Biochemist: The target is a DNA-binding protein, or possibly one domain of it, and the binder is a 75-residue minibinder.

Target sequence: MKHDNDNGPRLLGRREAAAYCGIAESTFSMWVATMKMPRPIAGTRKWDKRAIDSRLDELSGLGTNDNEDPYEKWMRENAGSA

Starting binder: NPDNDPDGGSPADTEKILRNAREIYGGAKRIAASPSASDLARAGARKLMRSFREVLTEDFRDDPEALARLRRILQ

Predicted structure:
Amino acid sequence: MKHDNDNGPRLLGRREAAAYCGIAESTFSMWVATMKMPRPIAGTRKWDKRAIDSRLDELSGLGTNDNEDPYEKWMRENAGSA
Amino acid sequence: NPDNDPDGGSPADTEKILRNAREIYGGAKRIAASPSASDLARAGARKLMRSFREVLTEDFRDDPEALARLRRILQ
């Protein structure tokens, strides 16, 4: 955090976006093609770093609402027929 | 080989992309044409096919041989 928490560019080209994710450009391209990563901003070849972060959060299950689904908890506690 | 890696990937990366595209795009094409698939599944498959065409065509814009191979896959 103290080293890398600053004002890097928000818009990343494909090379920079892949490096940001720690993967090869070819891998990043495949992730975009399979819709695992967002598309670049329309009319550009730049990706918004925040959009990348948001997608990674979704793929990793880091949503703030996902500690434990109350419905699943209710089902587990009330499925006593087994 | 001047430091490992130009930032465009290697010929081996190109081969991997084209191999993966053949498998994934071919499967989506089969689903899109399947009468037993749901409307939602067919629409999703068509969306995936469109995404592959748009993204990989742009990726290979400067590589005419890879573009030719890609076009054969996307037929």

Where do they meet?

Structural biologist: Mainly along a target helix carrying S26, S29, M30, V32, A33 and T34, with M35 and the positively charged R14, R39 and R45 nearby. The binder's helix 2 makes most of the contacts, helped by helix 1. Every structure and every effect on binding here is a computed prediction, with nothing measured.

Biochemist: The first trial is S51K. Binder S51, in helix 2, hydrogen-bonds to the backbone of target A33. Could this substitution weaken the interaction?

Structural biologist: Yes, it is predicted to weaken it greatly, and the variant has no reliable placement. Lysine is probably too long for a position so near the target's backbone.

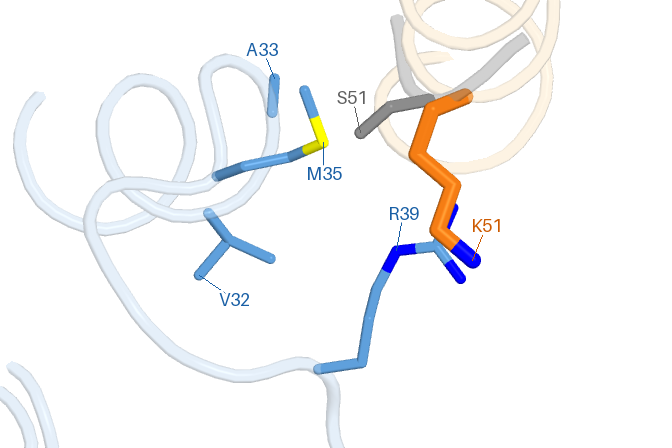
S51K is overlaid on the starting pose near target V32, A33, M35 and R39, with the old side chain gray, the new one orange and target residues blue. These views use one predicted model apiece and draw its polar contacts as dashes; the text counts only contacts that most of the models share.

Biochemist: S51H+V55L changes that serine along with binder V55, which rests against target V32, A33 and R39. Does it outperform the running best, still the starting design?

Structural biologist: No, it is predicted to underperform badly, with no dependable pose. Both side chains grow, so crowding around target A33 is plausible, though neither can be blamed alone.

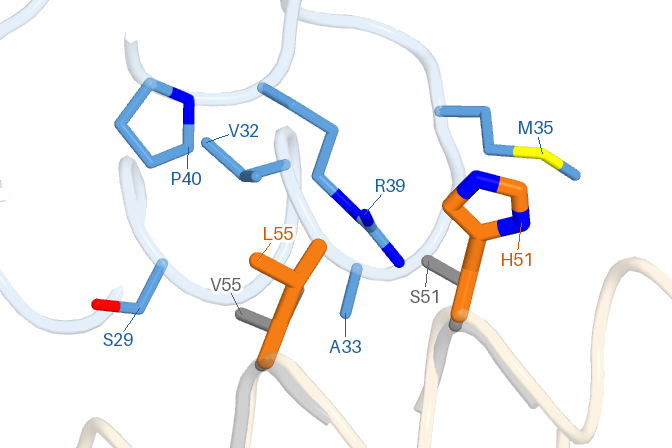
S51H+V55L is overlaid on the starting pose near target V32, A33, M35 and R39.

Biochemist: In helix 1, binder I17 touches target S26 and M30. Does I17Y show enhanced affinity?

Structural biologist: No, predicted affinity is diminished. Tyrosine keeps both contacts and adds target S29, while binder D59 gains packing against target R14. These contacts don't explain the loss.

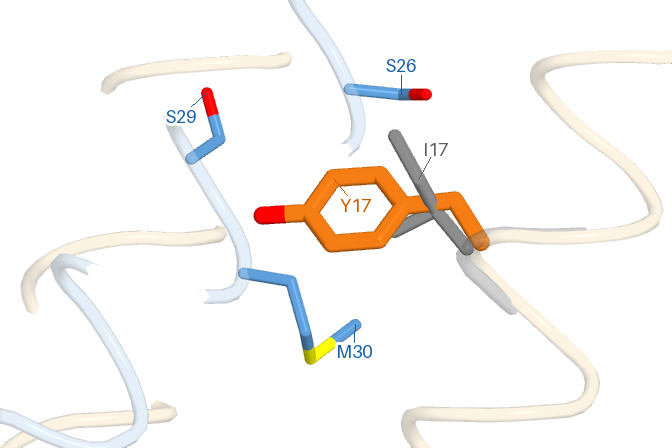
I17Y is shown beside target S26, S29 and M30.

Biochemist: V55S replaces just the valine lying against target V32, A33 and R39. Does it strengthen or weaken the complex?

Structural biologist: It weakens the modelled complex and leaves the pose uncertain. A small, polar serine probably covers that largely nonpolar patch less well.

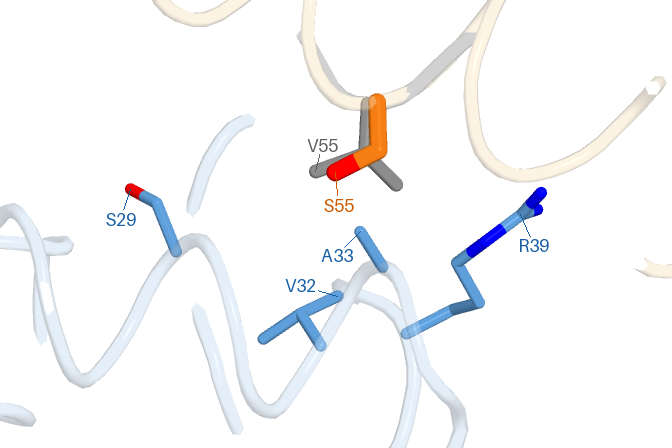
V55S is overlaid on the starting pose near target S29, V32, A33 and R39.

Biochemist: Binder D59, in helix 2, forms a salt bridge with target R14 and a hydrogen bond with target S29. Does D59K tighten or loosen the complex?

Structural biologist: The computed complex loosens sharply, and no clear pose emerges. The likely cause is the positive charge placed beside an arginine, turning attraction into repulsion.

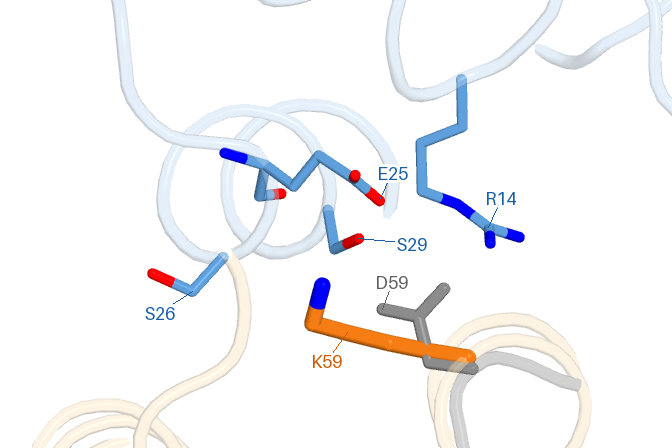
D59K is overlaid on the starting pose near target R14, E25, S26 and S29.

Biochemist: Also in helix 2, L48 contacts target T34, and E58 pairs with target R45. How would a binder carrying L48F+E58D fare?

Structural biologist: The prediction is worse than the running best, without a trustworthy pose. The ring may fit poorly, or the shorter acid may struggle to reach R45; this trial can't separate them.

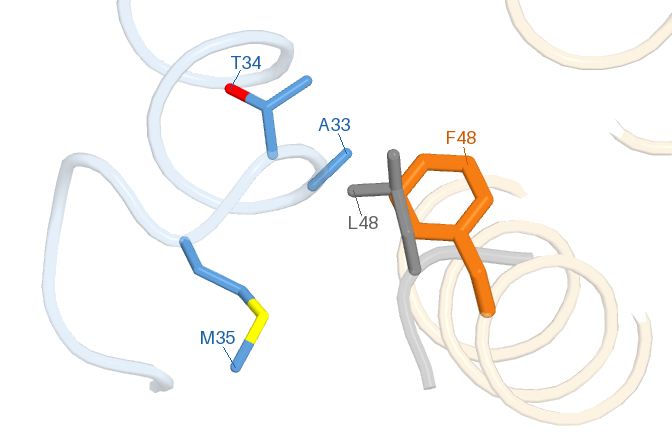
L48F is shown beside target A33, T34 and M35.

Biochemist: L48A trims that same leucine next to target T34. Could it weaken the interaction?

Structural biologist: Yes, weaker binding is expected. The binder's placement is unclear, but alanine presumably gives up packing that leucine supplies.

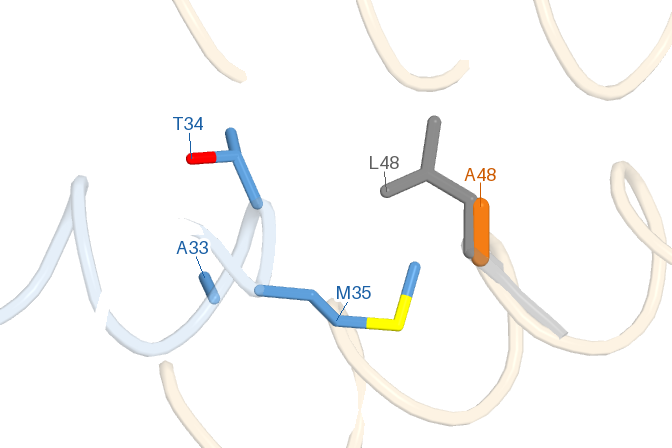
L48A is overlaid on the starting pose near target A33, T34 and M35.

Biochemist: Binder F52, in helix 2, lies against target M30, A33 and T34. Is it fair to say F52I outperforms the running best?

Structural biologist: Yes, it is predicted to bind better, and F52I is carried forward. Isoleucine touches only target A33, so the contacts alone don't account for the gain. Perhaps losing the bulky ring lets the helices settle together more comfortably.

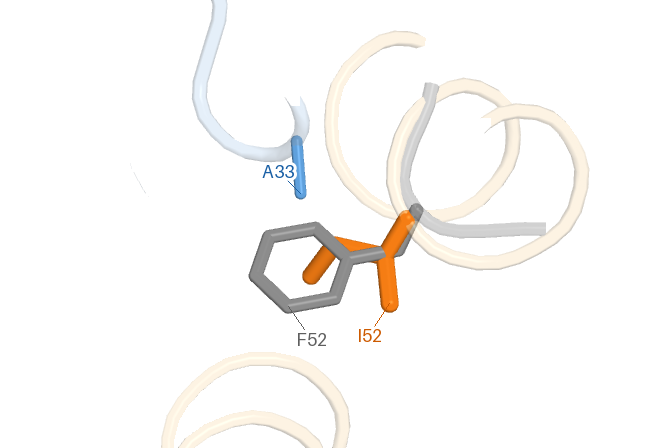
F52I is shown beside target A33.

Biochemist: Binder K16, in helix 1, grazes target S26, while K47, in helix 2, contacts target M35. Does K16I+K47R enhance affinity?

Structural biologist: Yes, predicted affinity is enhanced, and both join F52I in the running best. I16 rests against S26. R47 keeps M35, reaches target Y71 and forms a salt bridge with target D69. Closer packing and the charge pair could each contribute, so neither substitution gets sole credit.

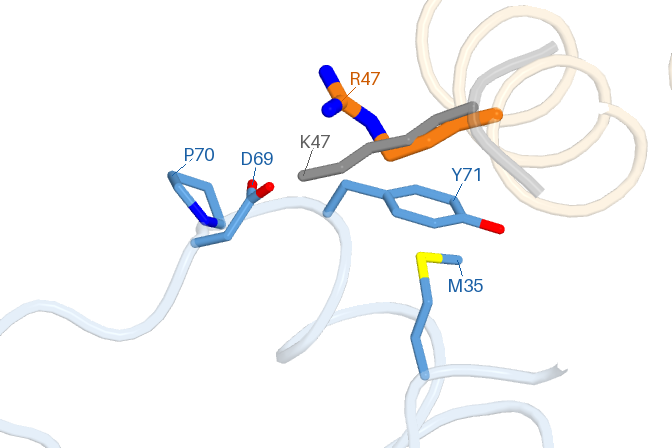
K47R is shown beside target M35, D69, P70 and Y71.

Biochemist: I16T replaces that new isoleucine against target S26. Does it strengthen or weaken the complex?

Structural biologist: It weakens the predicted complex considerably. Threonine makes no consistent target contact, and the pose shifts: binder S51 gains a hydrogen bond to target R39, while binder R61 leaves target R45. The larger, nonpolar isoleucine may help seat helix 1, and it stays.

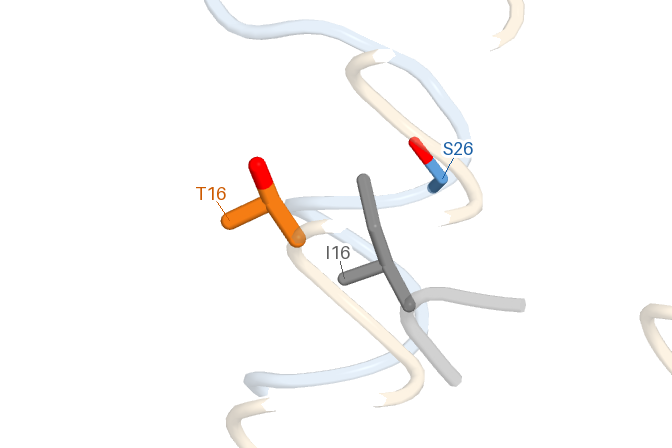
I16T is shown beside target S26.

Biochemist: Binder P6 sits in a loop with no lasting target contact. Does P6G tighten or loosen the complex?

Structural biologist: Neither; modelled binding is about the same, so proline stays. Glycine also lacks a lasting contact, which may explain the tolerance. Elsewhere, binder S51 hydrogen-bonds to target R39 and binder E58 pairs with target R45, without evident benefit.

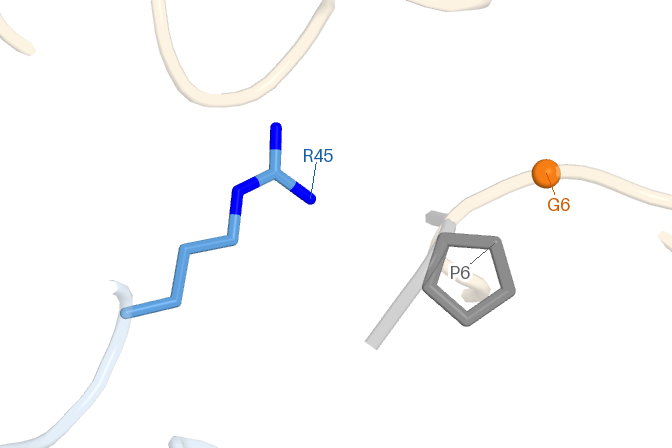
P6G is shown with target R45.

Biochemist: In the running best, V55 still lies against target V32, A33 and R39, while E58 only brushes target R45. How would V55R+E58A fare?

Structural biologist: Far worse, by the prediction, with no reliable pose. I suspect arginine crowds the valine's patch and repels R39, but removing the acid near R45 may also matter.

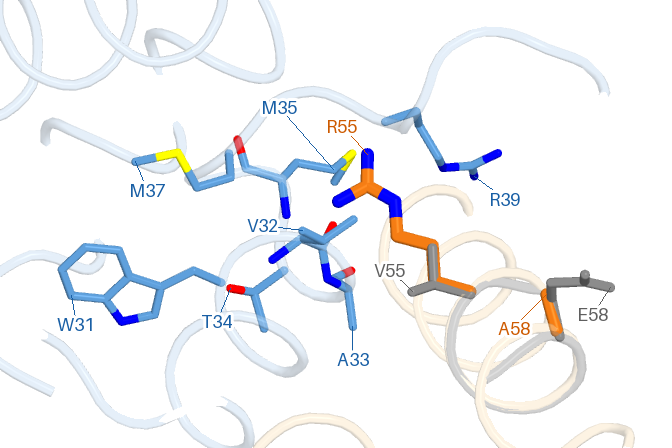
V55R+E58A is overlaid on the earlier pose near target V32, A33, T34 and R39.

Biochemist: Binder D13, in helix 1, touches target S26, and E54, in helix 2, forms a salt bridge with target R39. Could D13E+E54R weaken the interaction?

Structural biologist: Yes, it is expected to. E13 adds hydrogen bonds to the side chain and backbone of S26, but R54 lies against the similarly charged R39. That repulsion plausibly outweighs any gain, though neither substitution is tried alone.

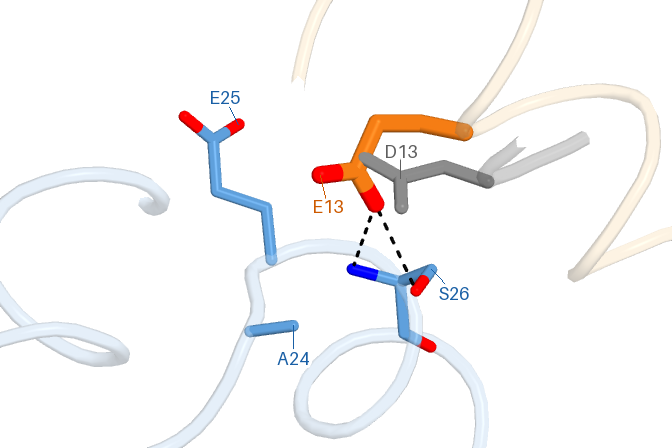
D13E is shown beside target A24, E25 and S26.

Biochemist: Binder R47 contacts target M35 and Y71 and pairs with target D69. Does R47Y outperform the running best?

Structural biologist: No, its predicted binding is far poorer. Tyrosine keeps only M35, although binder S51 gains a hydrogen bond to target R39. This position seems to suit a long, positive side chain better than a neutral ring.

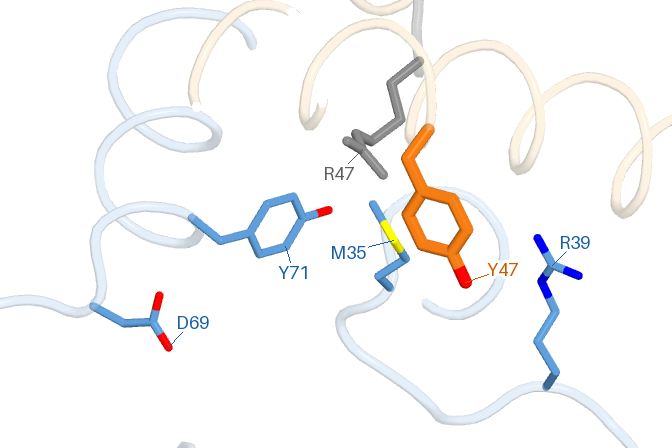
R47Y is shown beside target M35, R39, D69 and Y71.

Biochemist: Binder G9, in a loop, hardly reaches target E25. Does G9F show enhanced affinity?

Structural biologist: Yes, computed affinity is enhanced, and G9F joins the running best. The ring lies against target R14, E25 and S29, probably covering surface that glycine leaves open. Binder S51 and E58 also gain bonds to target R39 and R45, respectively. Those appear with P6G too, so the ring's packing is the likelier cause.

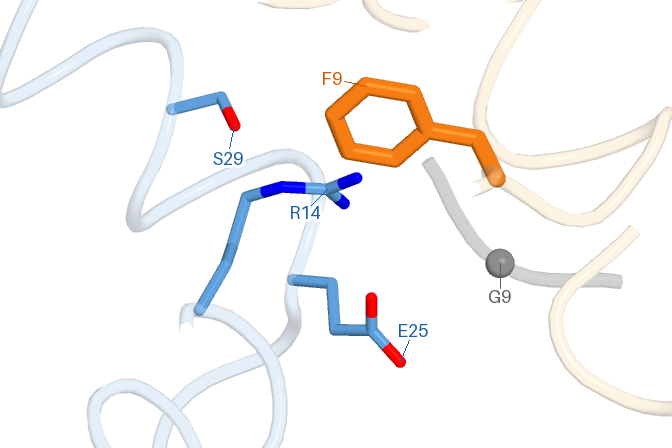
G9F is shown beside target R14, E25 and S29.

Biochemist: Neither binder G27, in helix 1, nor L40, in helix 2, consistently touches the target. Does G27E+L40A strengthen or weaken the complex?

Structural biologist: It does neither in the prediction, and the pair isn't kept. The new residues make no regular contact either, presumably because they lie outside the interface.

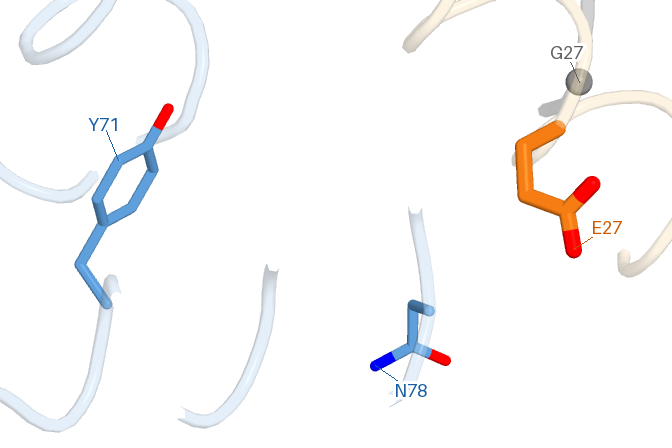
G27E is shown with target Y71 and N78.

Biochemist: Binder I31, in helix 1, also lacks a stable target contact. Does I31W tighten or loosen the complex?

Structural biologist: Neither; modelled binding is comparable, so isoleucine stays. Tryptophan reaches target W74 and N78, while binder S51 loses its hydrogen bond to target R39. These changes may cancel, or both may matter little.

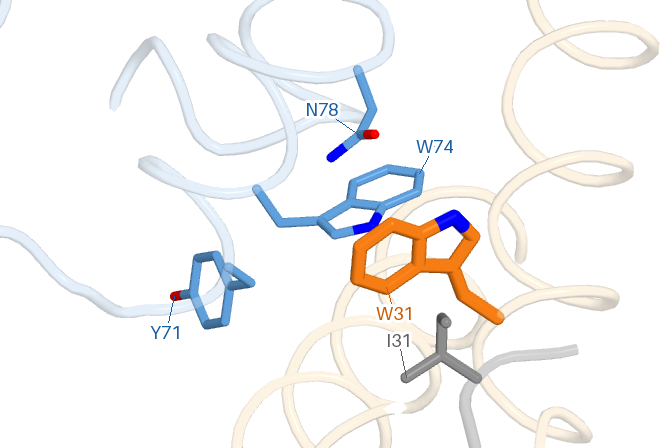
I31W is shown beside target Y71, W74 and N78.

Biochemist: Which design ranks best overall?

Structural biologist: The one carrying G9F+K16I+K47R+F52I. It is predicted to bind far better than the start, with a confidently modelled interface.

Its sequence: NPDNDPDGFSPADTEIILRNAREIYGGAKRIAASPSASDLARAGARRLMRSIREVLTEDFRDDPEALARLRRILQ

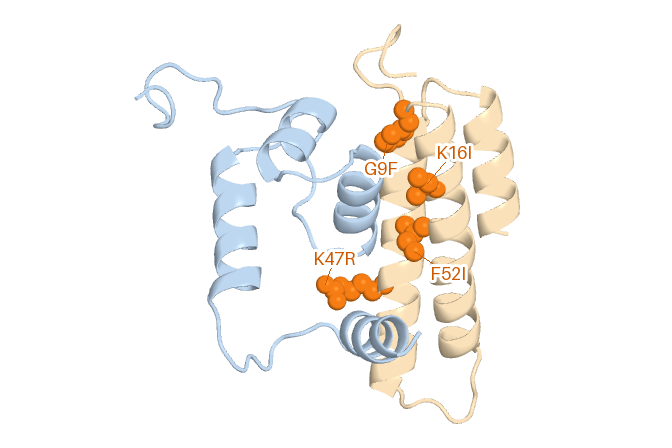
The whole final complex shows the target in pale blue and the binder in pale orange, with side chains that differ from the start as orange spheres.

Biochemist: So what does this target want from a binder?

Structural biologist: The predictions favor a close fit of helix 2 around target A33 and T34. That means a small hydrogen-bonding residue at binder position 51, surrounded by medium-sized aliphatic side chains: L48, I52 and V55. They also favor isoleucines at binder positions 16 and 17 against target S26, and an aromatic ring at loop position 9.

Around that core, they favor acidic binder residues E54, E58 and D59 facing the target's arginines, and a long, positive side chain at position 47 beside target M35. Individual salt bridges are less certain: the final model shows E54 with target R39 and E58 with target R45, but neither D59 with target R14 nor R47 with target D69.

On the binder, the predictions argue against bulk at 51, shrinking 48 or 55, threonine at 16, tyrosine at 17 or 47, and positive charge at 59. Paired substitutions suggest avoiding positive charge at 54 and 55 too. Fit and charge appear to matter more than simply adding contacts.